A histidine at the start of a short strand marks the site on BolA, a DNA-binding transcriptional regulator from Gammaproteobacteria. Both chains of the antibody Fv examined here reach this histidine, and between them they also cover the helix and turn leading up to it and a neighbouring loop.

The target sequence is: MVIQQSITEKLQAALSPQYLDVVNESHMHSVPANSETHFKLVIVTDAFNAKRKVARQQHVYQLLAEELAGPVHALAMHTYTPDEWQDRAAPAPDSPNCLGGSKKDQG

The starting design is: VH: QVQLVQSGAEVKKPGASVKVSCKAFGYTSDLAVVHWVRQAPGQGLEWVGWIMMINGLTNYAQKFQGRVTMTRDTSISTAYMELSRLRSDDTAVYYCARKQIPEHDFRLPLYWGQGTMVTVSS VL: DIQMTQSPSSVSASVGDRVTIACRASQSIGNYLNWYQQRPGKAPQLLIYAASVLQSGVPSRFSGSGSGTDFTLTINSLQPEDFATYYCQQDFTSYLTFGGGTKLEIK

All structures and binding outcomes here are predictions, with no experimental measurement behind them. Numbering runs sequentially along each chain and follows no antibody scheme. Binder residues are labelled heavy-chain or light-chain, and all others belong to BolA.

At the outset, heavy-chain Leu108 and light-chain Tyr49 rest against that histidine, His73. Heavy-chain His35 and Lys99 hydrogen-bond to the backbone just before it, CDR-H2 lies along the helix, and the light chain meets the loop around Pro32. Each step alters the working design, the best one so far, and is judged against it.

Step 1 makes heavy-chain L31H/K99V, and predicted affinity is much lower. Heavy-chain Leu31 ordinarily lies against Tyr61, while heavy-chain Lys99 hydrogen-bonds to the backbone of Leu68, Gly70 and Val72. The variant cannot be placed reliably, so its contacts are unknown. Valine has neither the reach nor the amino group for those bonds, which is a plausible cause, although the two replacements are not separated.

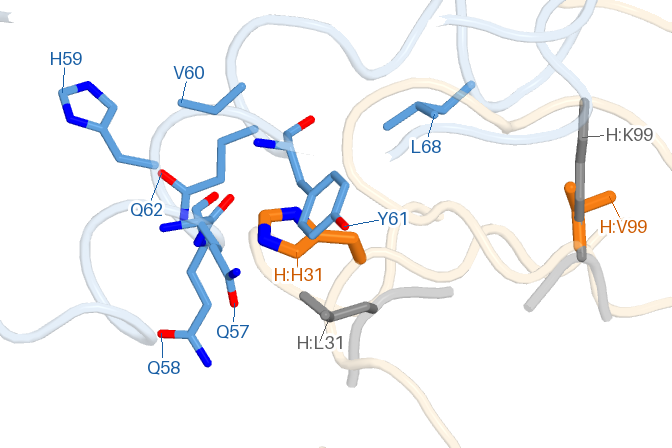
Heavy-chain L31H/K99V is overlaid on the earlier pose near target Tyr61 and Leu68, with old side chains gray, new ones orange and target residues blue. In every panel, a dashed line is a polar contact in that particular model; the text counts only contacts that most of the models share.

Step 2, heavy-chain W50M/F106T with light-chain V53W, is predicted to bind far more weakly. In the working design, heavy-chain Trp50 covers Ala65, Glu66 and Ala69, heavy-chain Phe106 meets His29, Ala74 and Ala76, and light-chain Val53 touches Ser30 and Val31. Shrinking two aromatic residues while enlarging a small one may spoil the fit, but no dependable pose emerges to show how.

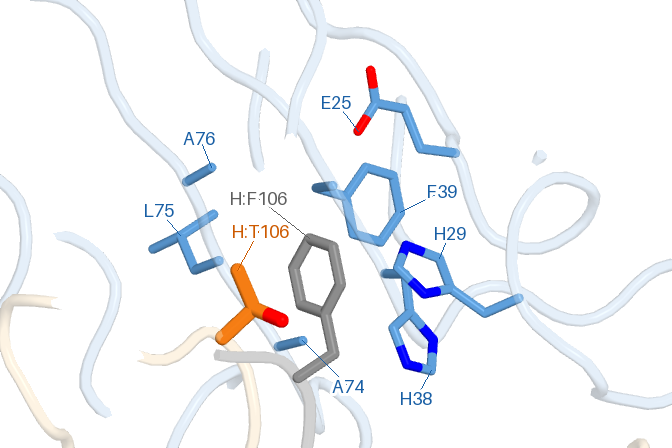
Heavy-chain F106T is shown with target His29, His38, Ala74 and Ala76.

Step 3 combines heavy-chain I101R/F106Y with light-chain N31G, and predicted binding is much weaker. Heavy-chain Ile101 normally sits against Tyr61 and Leu68, a largely nonpolar surface that may suit arginine poorly. Glycine cannot reproduce the side-chain contacts of light-chain Asn31 with Pro32 and Ser35, and tyrosine adds a hydroxyl to the ring beside His29. With the pose again uncertain, any of these could contribute.

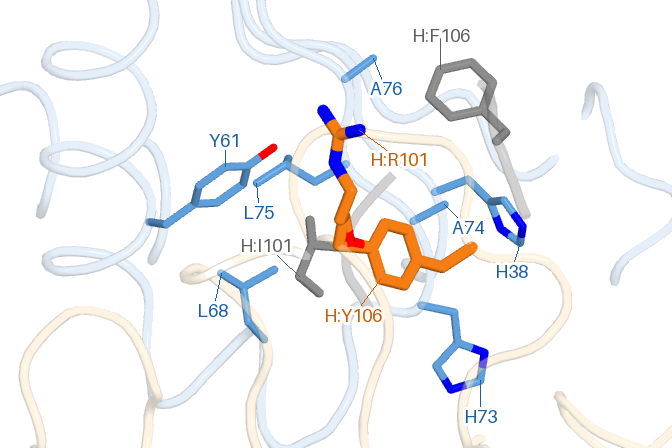
Heavy-chain I101R/F106Y is overlaid on the earlier pose beside target Tyr61, Leu68 and Ala74.

Step 4 makes heavy-chain P102F, and predicted affinity is higher. Where proline only grazes Leu75, phenylalanine forms a backbone-to-backbone hydrogen bond with it. Heavy-chain Lys99 gives up its packing against Leu68, and light-chain Asp91 its hydrogen bond to His73. Because the new bond uses main-chain atoms, the gain probably reflects how CDR-H3 lies along the strand more than the ring itself. This variant becomes the working design.

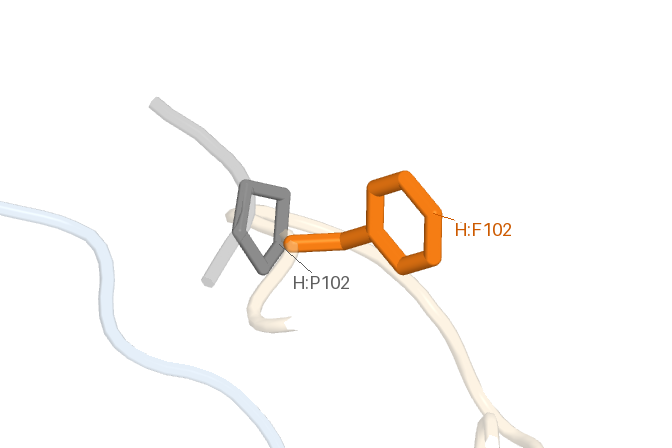
Heavy-chain P102F is shown with no target residue near enough to draw.

Step 5 pairs heavy-chain H35V with light-chain N31E and is predicted to be strongly deleterious. Heavy-chain His35 both touches Ala69 and hydrogen-bonds to its backbone, whereas valine makes no consistent contact. Light-chain Glu31 leans on Pro32 in place of the asparagine's bond to Ser35, and light-chain Val53 and Ser94 also lose contacts. Removing a polar anchor from each chain likely explains the drop, though their shares are unknown.

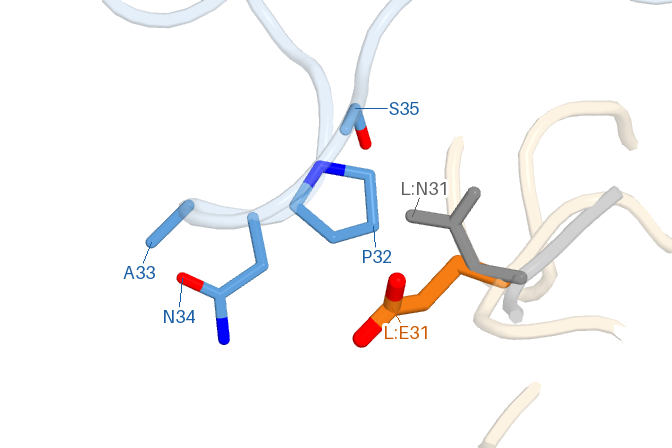
Light-chain N31E is shown beside the target loop from Pro32 to Ser35.

Step 6, heavy-chain L31T with light-chain Y49H, is predicted to be neutral. Threonine keeps the leucine's contact with Tyr61, while the new histidine only brushes His73, against which the tyrosine packed. Both positions appear to tolerate a smaller, more polar residue. The working design stays as it is.

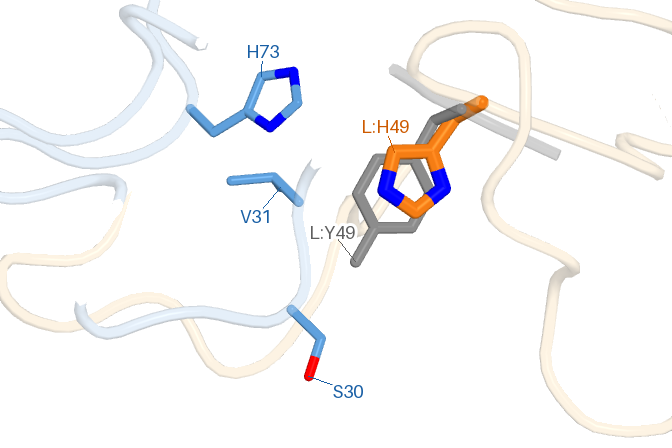
Light-chain Y49H appears with target Ser30, Val31 and His73.

Step 7 makes heavy-chain L108A, leaving predicted affinity about the same. Alanine scarcely reaches His73, and light-chain Tyr49 also loses touch with it, but heavy-chain Ile101 picks up a contact there that may compensate. The replacement is not kept.

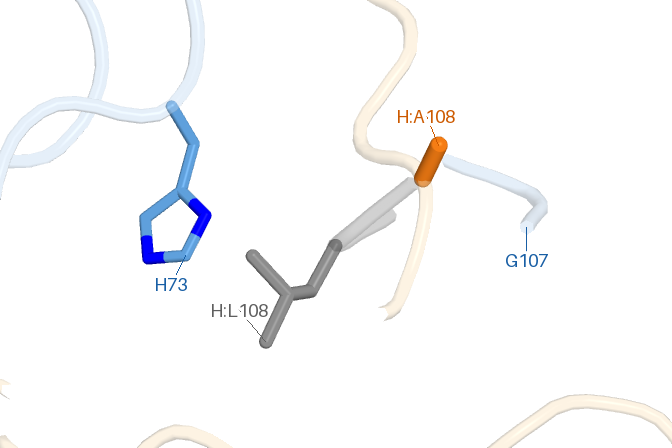
Heavy-chain L108A appears with target His73 and Gly107.

Step 8 tries heavy-chain L108Y, and predicted binding is essentially unchanged. Tyrosine lies against His73 as leucine does, and heavy-chain Pro109 joins it, while heavy-chain Trp50 loses Glu66. Since small and large residues fare alike, size at this position seems to matter little. Leucine remains.

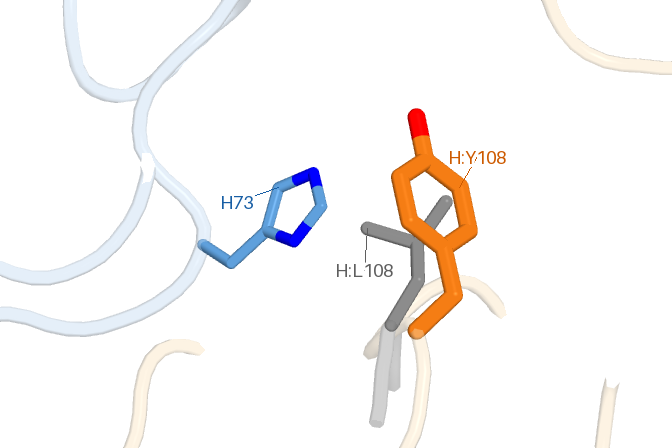
Heavy-chain L108Y is shown next to target His73.

Step 9 joins heavy-chain F102S/F106N to light-chain Y49E, a combination predicted to be neutral. The asparagine loses the phenylalanine's contact with His29, and the glutamate leaves His73. However, heavy-chain Ser102 keeps the backbone bond to Leu75, adds one to His73 and touches Ala74. Heavy-chain Asp105 and Arg107 gain hydrogen bonds to His29 and His73, respectively. New polar contacts thus seem to offset lost packing, and none of the replacements is carried forward.

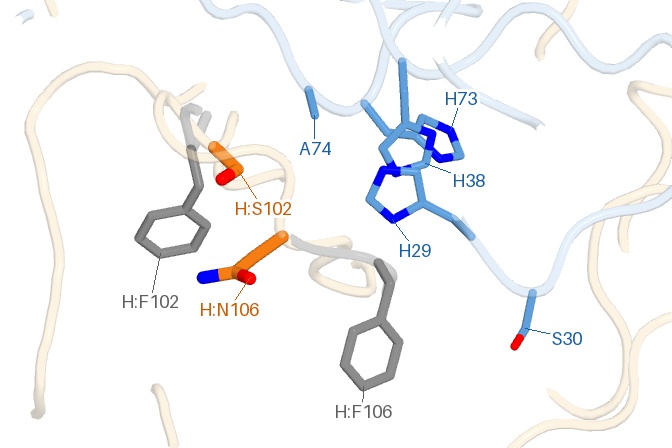
Heavy-chain F102S/F106N is shown among target His29, His38, His73 and Ala74.

In step 10, the heavy-chain K99R variant is predicted to bind more weakly. Arginine keeps the positive charge and touches His73, but of the lysine's backbone partners, Leu68, Gly70 and Val72, it retains only Gly70. Heavy-chain Leu108 and light-chain Tyr49 also lose His73. The likely lesson is geometric: a compact ammonium group can sit among the carbonyls of a turn where a broad, flat guanidinium fits less well.

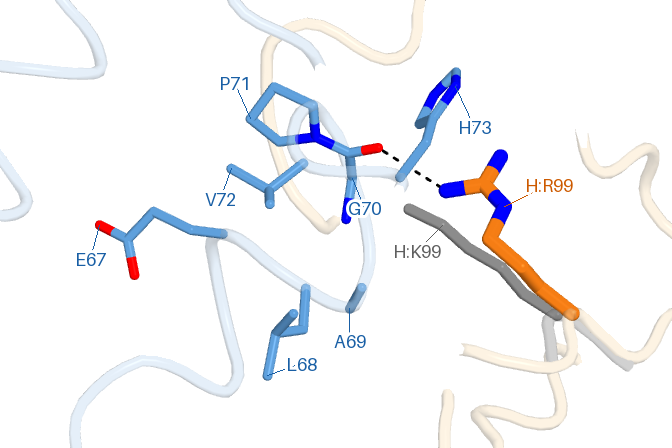
Heavy-chain K99R is shown with target Leu68, Gly70, Val72 and His73.

Step 11 introduces heavy-chain F102R/D105P with light-chain S94E, and predicted affinity is lower. Heavy-chain Arg102 lacks the backbone bond to Leu75, and heavy-chain Pro105 trades a backbone hydrogen bond with His38 for packing against His38 and Ala74. Light-chain Glu94 keeps the serine's contacts but brings a negative charge close to Glu66. Lost bonds and repulsion are both reasonable explanations, and this step cannot distinguish them.

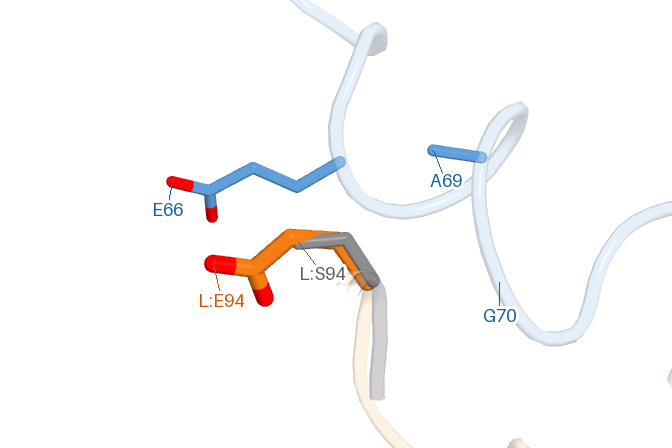
Light-chain S94E appears beside target Glu66, Ala69 and Gly70.

Step 12, heavy-chain F102P with light-chain Y32H/V53S, is predicted to bind much more tightly. The restored proline now keeps the backbone bond to Leu75, presumably through its carbonyl, and touches Ala74, so that bond does not require phenylalanine. Light-chain His32 nestles against Glu36 and Pro71, giving up the tyrosine's contacts with Ile3 and Thr37 and its bond to the Glu36 backbone.

Light-chain Ser53 exchanges the valine's packing for a hydrogen bond to the Ser30 backbone, which light-chain Tyr49 now also engages. Smaller polar side chains may let the light chain settle better against this loop, although no single replacement can take the credit. All three enter the working design.

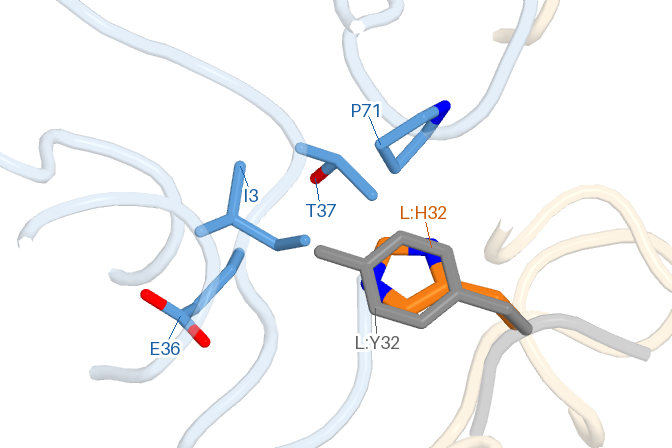
Light-chain Y32H is shown with target Ile3, Glu36, Thr37 and Pro71.

Step 13 pairs heavy-chain N55L with light-chain Y49W and is predicted to be beneficial. The asparagine hardly reaches the helix, whereas leucine lies across Gln58, Tyr61 and Gln62. The tryptophan spans Val31 and His73, although both light-chain hydrogen bonds to Ser30 disappear and some neighbouring contacts shift. Broader nonpolar packing at one or both positions plausibly outweighs those losses, and the pair is carried forward.

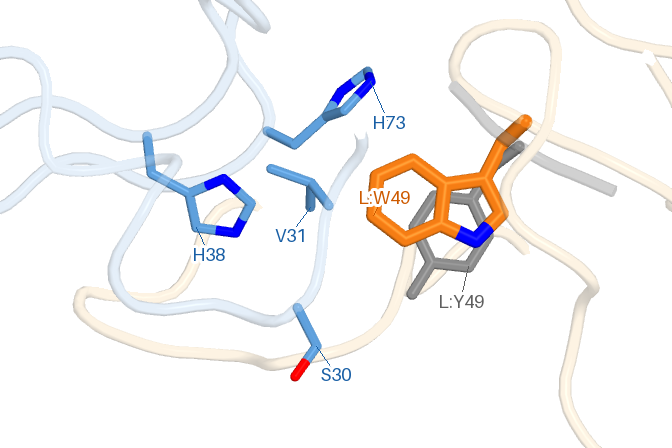
Light-chain Y49W appears with target Ser30, Val31, His38 and His73.

With heavy-chain H104N/D105Q and light-chain F92V in step 14, predicted affinity hardly moves. Heavy-chain position 104 stays at the fringe of the interface, and heavy-chain Gln105 keeps the backbone hydrogen bond with His38 while adding one with His29. The valine gives up the phenylalanine's packing against Val2 and Ile3. These changes may be minor or may cancel, and they are not adopted.

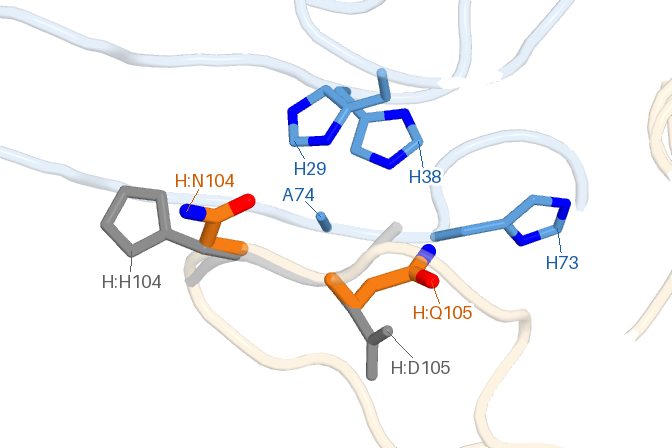
Heavy-chain H104N/D105Q is shown near target His29, His38 and Ala74.

Step 15 makes heavy-chain L31V/P102L, which is predicted to be neutral. Valine holds Tyr61 but loses Leu68, and heavy-chain Leu102 makes the same backbone bond to Leu75 as proline, again suggesting that the main chain matters most there. The working design is unchanged.

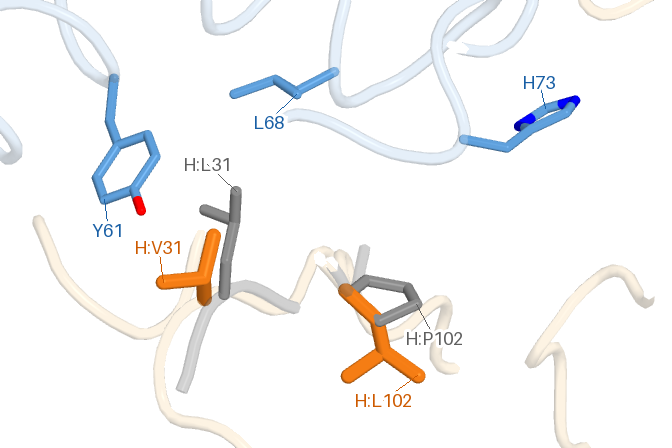
Heavy-chain L31V/P102L is shown with target Tyr61, Leu68 and His73.

The best design overall comes from step 13. It differs from the start by heavy-chain N55L and light-chain Y32H/Y49W/V53S, with heavy-chain position 102 back at proline. Its interface is modelled with confidence, and its predicted binding is much stronger than that of the starting design.

Its sequence is: VH: QVQLVQSGAEVKKPGASVKVSCKAFGYTSDLAVVHWVRQAPGQGLEWVGWIMMILGLTNYAQKFQGRVTMTRDTSISTAYMELSRLRSDDTAVYYCARKQIPEHDFRLPLYWGQGTMVTVSS VL: DIQMTQSPSSVSASVGDRVTIACRASQSIGNHLNWYQQRPGKAPQLLIWAASSLQSGVPSRFSGSGSGTDFTLTINSLQPEDFATYYCQQDFTSYLTFGGGTKLEIK

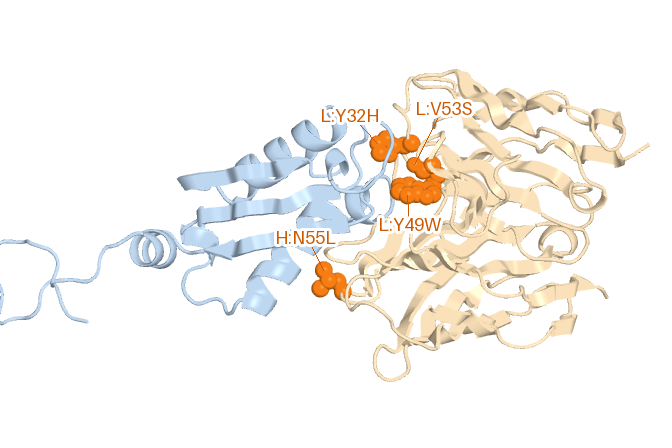
The whole final complex shows BolA in pale blue and the binder in pale orange, with side chains that differ from the start as orange spheres.

Against this target, the predictions favor a binder that satisfies exposed backbone. That means lysine at heavy-chain 99 for Leu68, Gly70 and Val72, probably histidine at heavy-chain 35 for Ala69, and a CDR-H3 whose main chain pairs with Leu75, which several side chains at heavy-chain 102 allow. Around these anchors, the preferred design covers the helix with nonpolar heavy-chain Trp50, Leu55 and Ile101, bridges Val31 and His73 with light-chain Trp49, and places polar light-chain Asn31, His32 and Ser53 by the loop. Most of these preferences rest on grouped replacements. Heavy-chain 108 accepts a range of sizes, and heavy-chain 31 accepts threonine or valine.

The predictions disfavor replacing heavy-chain Lys99, even with arginine. More tentatively, they argue against shrinking heavy-chain His35 or Trp50, putting a charge against Tyr61 and Leu68, placing proline at heavy-chain 105, or bringing an acidic side chain close to Glu66.